Variants of a nanobody against a bS18 acetyltransferase

The target was [ribosomal protein bS18]-alanine N-acetyltransferase from Halanaerobiaceae.

Target sequence: MYIEIVSMKETHLDDVLRIEEDSFPDPWSLRSFCREIKENPYAHYFVALNSSKVIGYIGGWVIIDELHITNLAVDPLYRRKGIARKLLNRLVVRAKQEGSLRVTLEVRVSNSSAIALYKKYGFIPVGCRPKYYTNDHEDALIMWKEIIDEGE

Starting nanobody, numbered sequentially along the chain: QWQLVESGGGLVQAGGSLRLSCTASGFTFSWYSMAWYRQTAGNEREWVAFITFTGAPLYAKSVKGRFTISRDNAKNTVYLQMNSLKPEDTAVYYCATVTLRSLFRGIAPYWGQGTPVTVSS

Co-folded model of the target and the binder:
């Protein structure tokens, strides 16, 4: 299996939206993704391709010295194959090139597999947003990673 | 219990200035990014400005160059300095702690009463 990671383009969005709707109870719309890739100068979005098929994606905003991850998802059929880590690496490399010193994200406190992935990648929990997810009032865990401290 | 209290709104002439404040309690303010939104009757909340927990600002295009967001972590307070006000800035202004995933959707678990701003022509 050959995995290529490239910038997200409009032609990827049908597959991205399918994965988003399967991965998040509060999925972004097609319009939201279009705005991010076409109109948002802070946004950096990548897809993972297997022979031109989108099997995962990541996105985030670089704001001066911080990367804020907004989306990370992998097609269920391709999970546990290191694709999420490859996507994380690609975005973090871009953010470091753009001057980021740290990365942050939110994740459902119940999403133990994602939390385990982020901890292995060097994120630590630092706080939460109580009752953040409106569908079931679940807390969001806030996680951080220092880019300079890890890579030295 | 999380609380966000907006203040500083009022009536001002076009071209004038106002400074809004939002004081937070019940959470560790310094770990949270903050945003200002505004809402007119019959419309959805519109994002205005965002500030990271380390103080990096971001602005909607309609207010960039006129508005300045800032924060004072020692006072648990975020500010919106609004200069060169226009009648179209008339709205109720709200602060929130939001994620970038939800920034443009205006989704937050807590909203205060807001602070009304009226800009007369």
């Amino acid at each position: 299996m050959y995995i290529e990671i490239v910038s997200m383009k409009e032609t990827h969005l049908d597959d991205v939206l399918r994965i988003e709707e399967d991965s998040f109870p509060d999925p972004w719309s097609l319009r939201s993704f279009c705005r991010e890739i076409k109109e948002n100068p802070y946004a950096h979005y990548f897809v993972a391709l297997n022979s031109s098929k989108v099997i995962g994606y990541i996105g985030g905003w670089v704001i001066i010295d911080e990367l804020h991850i907004t989306n990370l998802a992998v097609d269920p059929l391709y999970r546990r194959k290191g694709i999420a880590r490859k996507l994380l690496n690609r975005l973090v490399v871009r953010a470091k090139q753009e001057g980021s010193l740290r990365v942050t994200l939110e994740v459902r406190v119940s999403n133990s597999s994602a939390i385990a992935l982020y901890k292995k990648y060097g994120f630590i929990p630092v706080g939460c947003r109580p009752k953040y997810y409106t569908n079931d009032h679940e807390d969001a865990l806030i996680m951080w990673k220092e880019i300079i401290d890890e890579g030295e | 219990q999380w609380q966000l209290v907006e203040s500083g709104g009022g009536l001002v002439q076009a071209g004038g200035s106002l400074r809004l404040s939002c004081t937070a309690s019940g959470f560790t303010f310094s770990w949270y990014s903050m945003a200002w939104y505004r809402q007119t009757a019959g419309n959805e909340r519109e994002w205005v400005a965002f500030i990271t927990f380390t103080g990096a600002p971001l602005y909607a295009k309609s207010v960039k160059g006129r508005f300045t967001i800032s924060r004072d972590n020692a006072k648990n307070t975020v500010y919106l300095q609004m200069n060169s006000l226009k009648p179209e800035d008339t709205a109720v202004y709200y602060c929130a702690t939001v994620t970038l995933r939800s920034l443009f959707r205006g989704i937050a678990p807590y909203w205060g009463q807001g602070t009304p701003v009226t800009v007369s022509s």

All structures and binding effects described here were predicted by computation, not measured.

Trial 1 made L100P in CDR3 of the starting design, where leucine packed against target W61, I63 and H68. The mutation was predicted to preserve affinity and was not kept. Proline retained W61 and H68, suggesting that this position's contact with I63 was dispensable.

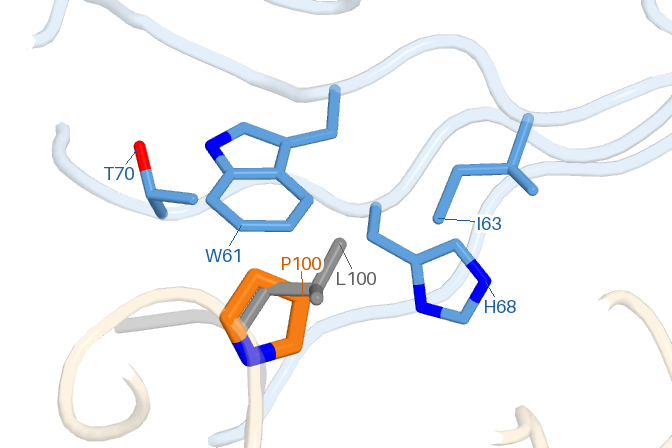
L100P beside target W61, I63, H68 and T70, with the old side chain gray, the new one orange and target residues blue. These views use one predicted model apiece and draw its polar contacts as dashes; the text goes by what most predictions agree on, which may be fewer bonds.

Trial 2 made L58A in CDR2, shortening a side chain that lay against target Y42 and W61. The variant was a better predicted binder and became the current lead. Alanine kept both contacts and added I63, while the backbone of binder Y59 gained a hydrogen bond to target Y42. The smaller residue may have let CDR2 settle closer.

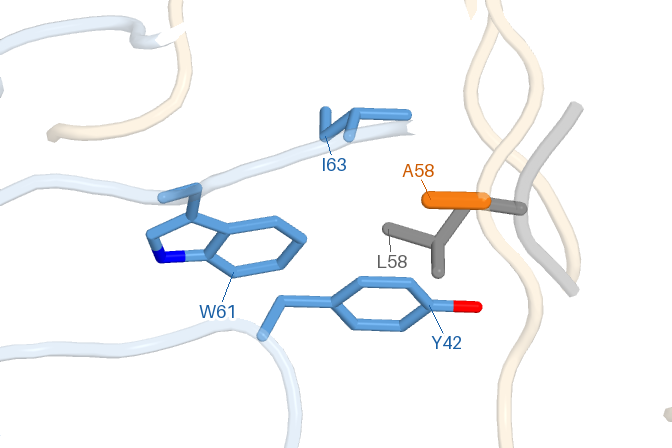
L58A beside target Y42, W61 and I63.

Trial 3 combined W31D in CDR1 with A56G and A58L in CDR2. W31 had contacted target G127, C128 and R129, and both alanines touched target I63. Predicted binding was greatly weakened, and the lead stood. The complex could not be modelled reliably, leaving each mutation's part unresolved.

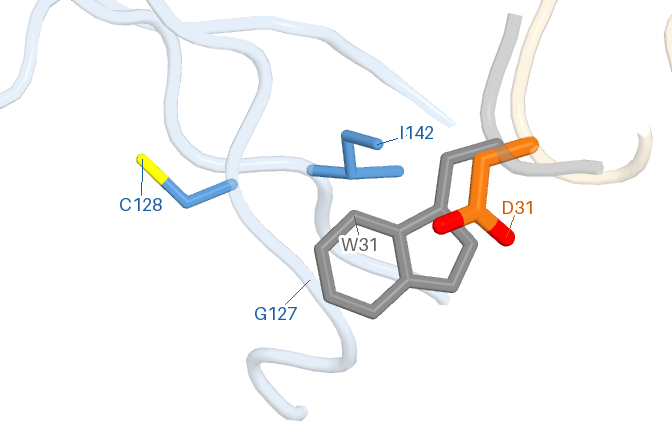
W31D beside target G127, C128 and I142.

Trial 4 made A56N, where alanine rested on target I63. Predicted affinity rose, and the mutation was carried forward. Asparagine packed against target I63 and I64 and hydrogen-bonded to D65 and the I63 backbone, while binder P57 gained contact with I64. These interactions may have steadied CDR2 in this background.

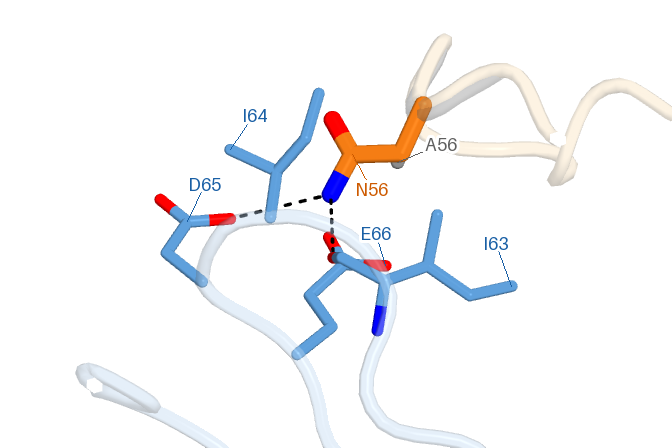
A56N beside target I63, I64, D65 and E66.

Trial 5 combined A58Y with T99M and R105Y in CDR3. A58 had touched target Y42 and I63, T99 contacted target Y132, and R105 formed a salt bridge with target D26. In the predictions, the set appeared to compromise binding severely and was dropped. No dependable binding geometry emerged, so crowding at position 58 and loss of the salt bridge remained only possible causes.

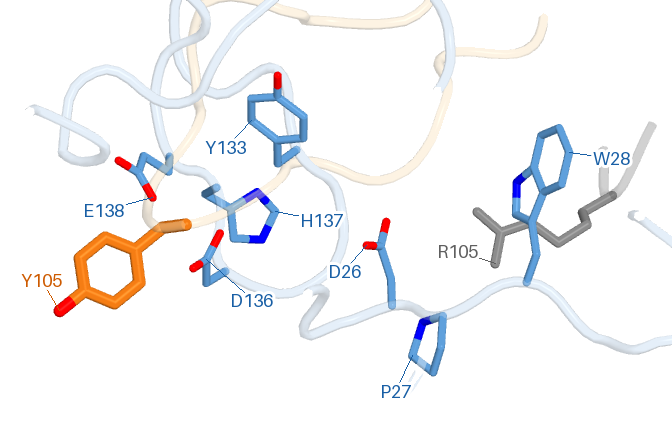
R105Y, laid onto the earlier design's pose, with target residues including D26, P27 and W28.

Trial 6 made S33N in CDR1, where serine only grazed target R129. The mutation was predicted to maintain the current lead's affinity and was not adopted. Asparagine made only marginal contact with target E106, R129 and Y132, probably too little to matter.

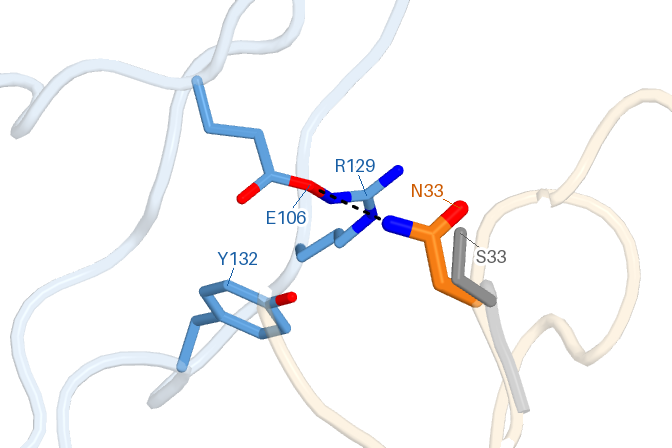
S33N beside target E106, R129 and Y132.

Trial 7 combined F53Y and N56I in CDR2 with F104K in CDR3. F53 had packed against target I142 and W144, N56 engaged target I63 through D65, and F104 lay against target R35, N40 and W61. The variant was a far poorer predicted binder and was discarded. Lysine may have been repelled by R35, but without a reliable structure no cause could be assigned.

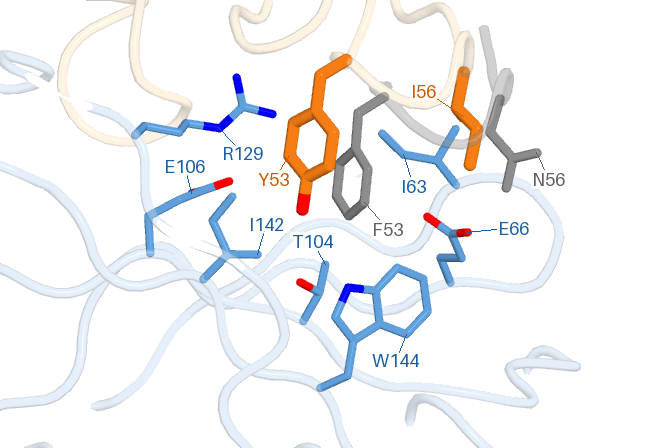
N56I and F53Y with target residues including I63, E66, I142 and W144.

Trial 8 combined W31L, L100V and S102E. W31 had touched target V126, G127 and I142, with a backbone hydrogen bond to R129. In CDR3, L100 touched target W61, H68 and T70, and S102 had no stable partner. Predicted binding improved, and all three mutations entered the current lead. L31 kept the backbone bond and I142, V100 kept all the leucine's contacts, and E102 sat near the like-charged target D26. Smaller hydrophobic residues may have fitted more easily, but no mutation could be credited individually.

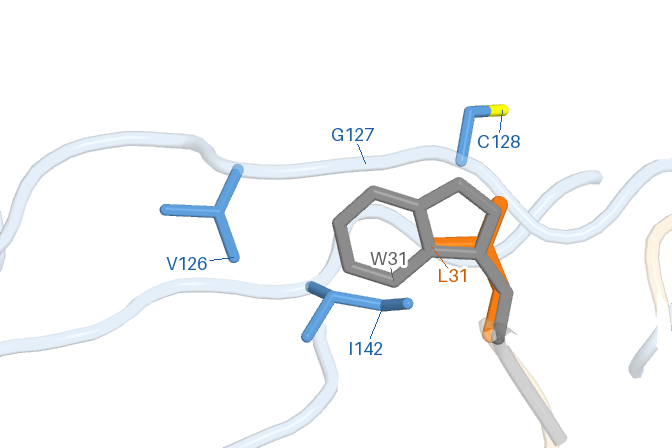
W31L beside target V126, G127, C128 and I142.

Trial 9 made R105I, replacing an arginine that lay on target W28 and hydrogen-bonded to the D26 backbone. Predicted affinity fell, and arginine was retained. Isoleucine lost both interactions and merely brushed target S32 and R35, suggesting that this target loop suited a long hydrogen-bond donor.

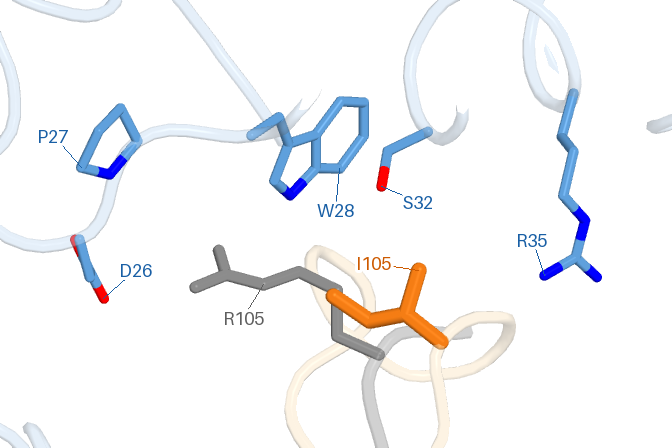
R105I with target D26, P27, W28, S32 and R35.

Trial 10 made T52H in CDR2, where threonine touched target H68. The mutation appeared neutral for predicted binding and was not kept. Histidine added a hydrogen bond to target E66 and packing against E66 and W144, gains perhaps offset by the cost of burying a polar ring.

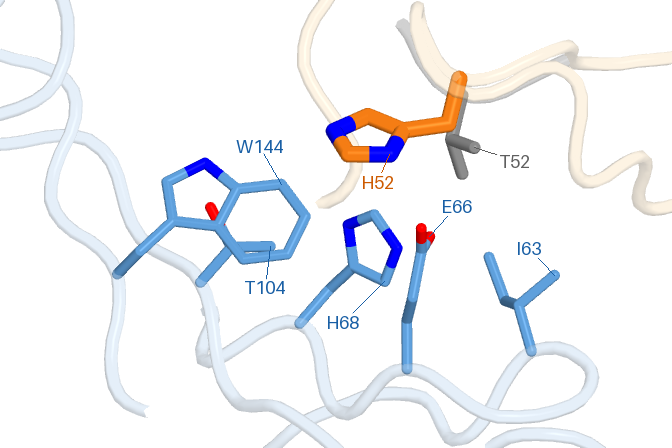
T52H with target residues including E66, H68 and W144.

Trial 11 made T54V in CDR2, where threonine hydrogen-bonded to target E66 and packed against E66 and W144. The mutation was predicted to reduce affinity and was rejected. Valine, similar in size but lacking the hydroxyl, kept only the E66 packing, pointing to a useful role for the hydrogen bond.

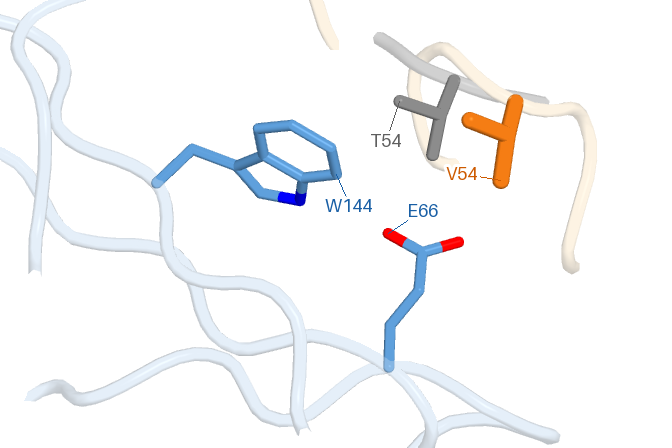
T54V beside target E66 and W144.

Trial 12 made N56L, replacing a residue that touched target I64 and hydrogen-bonded to D65 and the I63 backbone. The variant was an equivalent predicted binder, and the lead stood. Leucine packed against target I63, I64 and E66, which may have substituted for the polar contacts.

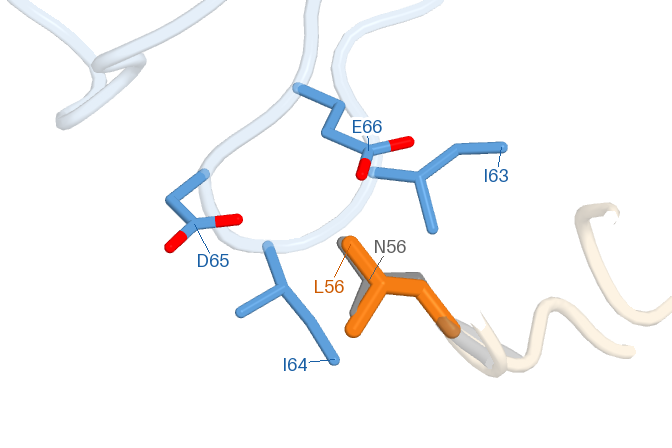
N56L beside target I63, I64, D65 and E66.

Trial 13 combined L31F, T54Y and F104N. L31 had contacted target R129 and I142, T54 engaged target E66 and W144, and F104 covered target R35, E36, N40 and W61. Predicted binding was weakened, and the set was dropped. F31 scarcely reached R129, Y54 lacked the E66 hydrogen bond, and N104 traded its packing for a hydrogen bond to E36. Any of these losses could have contributed.

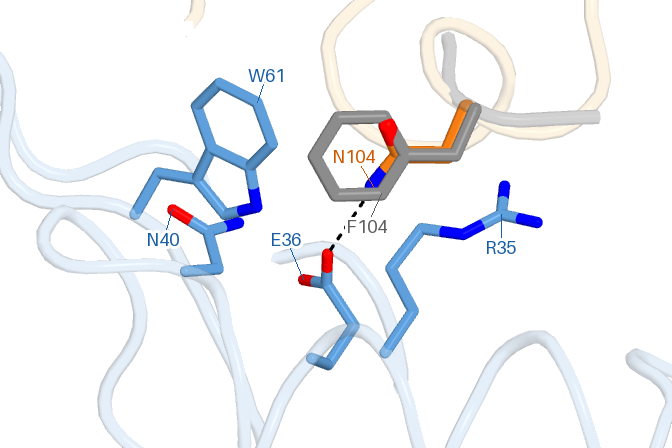
F104N beside target R35, E36, N40 and W61.

Trial 14 made N56A, removing the amide bonded to target D65 and the I63 backbone. Predicted affinity held steady, and N56 stayed in the lead. Alanine still packed against target I63 and I64. The advantage of asparagine in trial 4 thus seemed to depend on the surrounding sequence, for reasons the contacts did not explain.

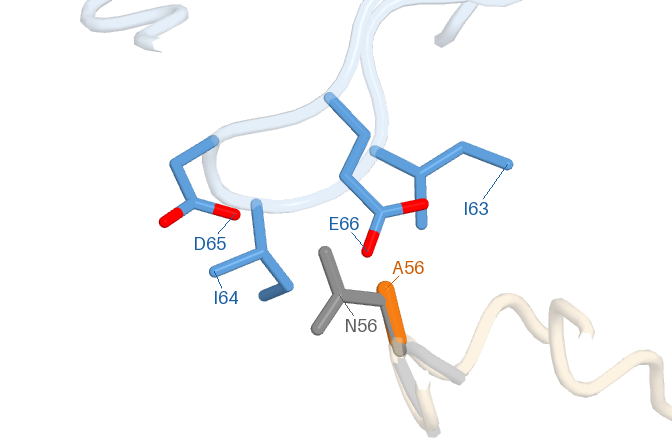
N56A beside target I63, I64, D65 and E66.

Trial 15 made F104L, where the ring lay against target R35, E36, N40 and W61. The computed effect on binding appeared neutral, and the lead was unchanged. Leucine kept all these contacts except N40, suggesting that hydrophobic bulk sufficed without aromaticity.

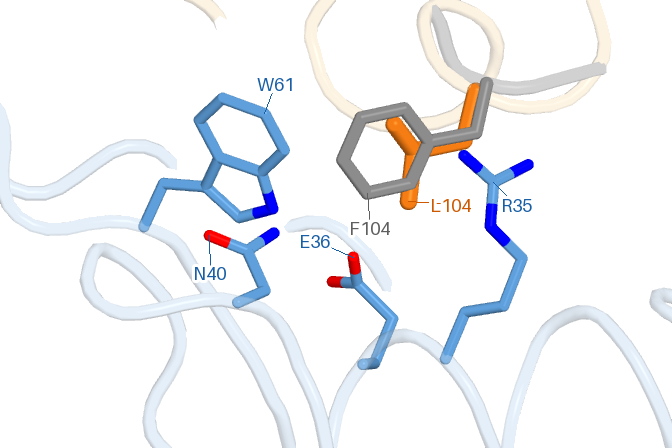
F104L beside target R35, E36, N40 and W61.

Trial 16 combined L31Q and S33K with V98W in CDR3. L31 had contacted target R129 and I142, while S33 and V98 lightly touched target R129 and Y132, respectively. The set was predicted to reduce affinity sharply and was not kept. Q31 lost the I142 packing, and the W98 backbone hydrogen-bonded to target Y132. K33 bonded to target H68 and formed a salt bridge with E106, but lay close to R129. Charge repulsion or lost packing may have outweighed the new bonds.

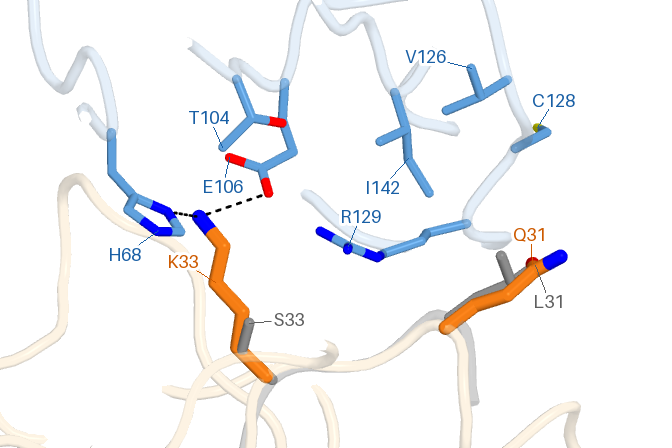
L31Q and S33K with target residues including H68, E106, R129 and I142.

The best design overall came from trial 8 and carried W31L, A56N, L58A, L100V and S102E. It was predicted to bind far better than the starting nanobody, and its interface was modelled with confidence.

Final sequence: QWQLVESGGGLVQAGGSLRLSCTASGFTFSLYSMAWYRQTAGNEREWVAFITFTGNPAYAKSVKGRFTISRDNAKNTVYLQMNSLKPEDTAVYYCATVTVRELFRGIAPYWGQGTPVTVSS

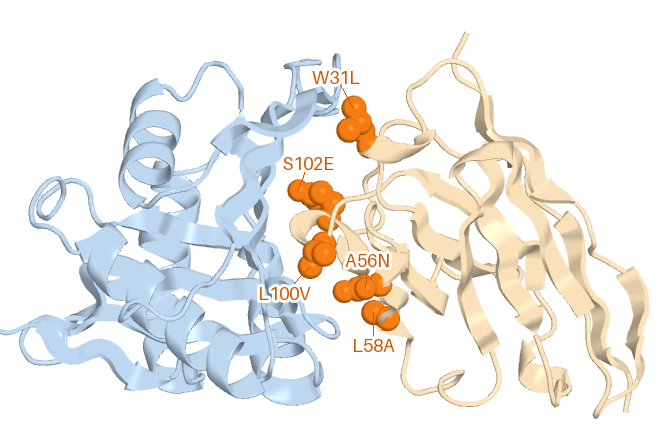
The final complex, with the target pale blue, the binder pale orange and side chains that differ from the start as orange spheres.

The predictions favored a binder that covered the target's strands with hydrophobic side chains: V100 and L103 on target W61, F50 and a small A58 on target I63, and L31 and F53 on target I142. Position 104 accepted phenylalanine or leucine. The best-supported polar choices were T54, bonded to target E66, and R105, bonded to the target D26 backbone. Binder R101 formed salt bridges with target E20 and D26, although it was never varied.

Binder positions 33, 52, 56 and 100 tolerated the single mutations tried, and extra hydrogen bonds did not reliably raise predicted affinity. The predictions favored avoiding aliphatic replacements for T54 and R105. With less certainty, they also argued against bulk at position 58 and, from combined mutations only, against polar residues at 31 or 104 and lysine at 33.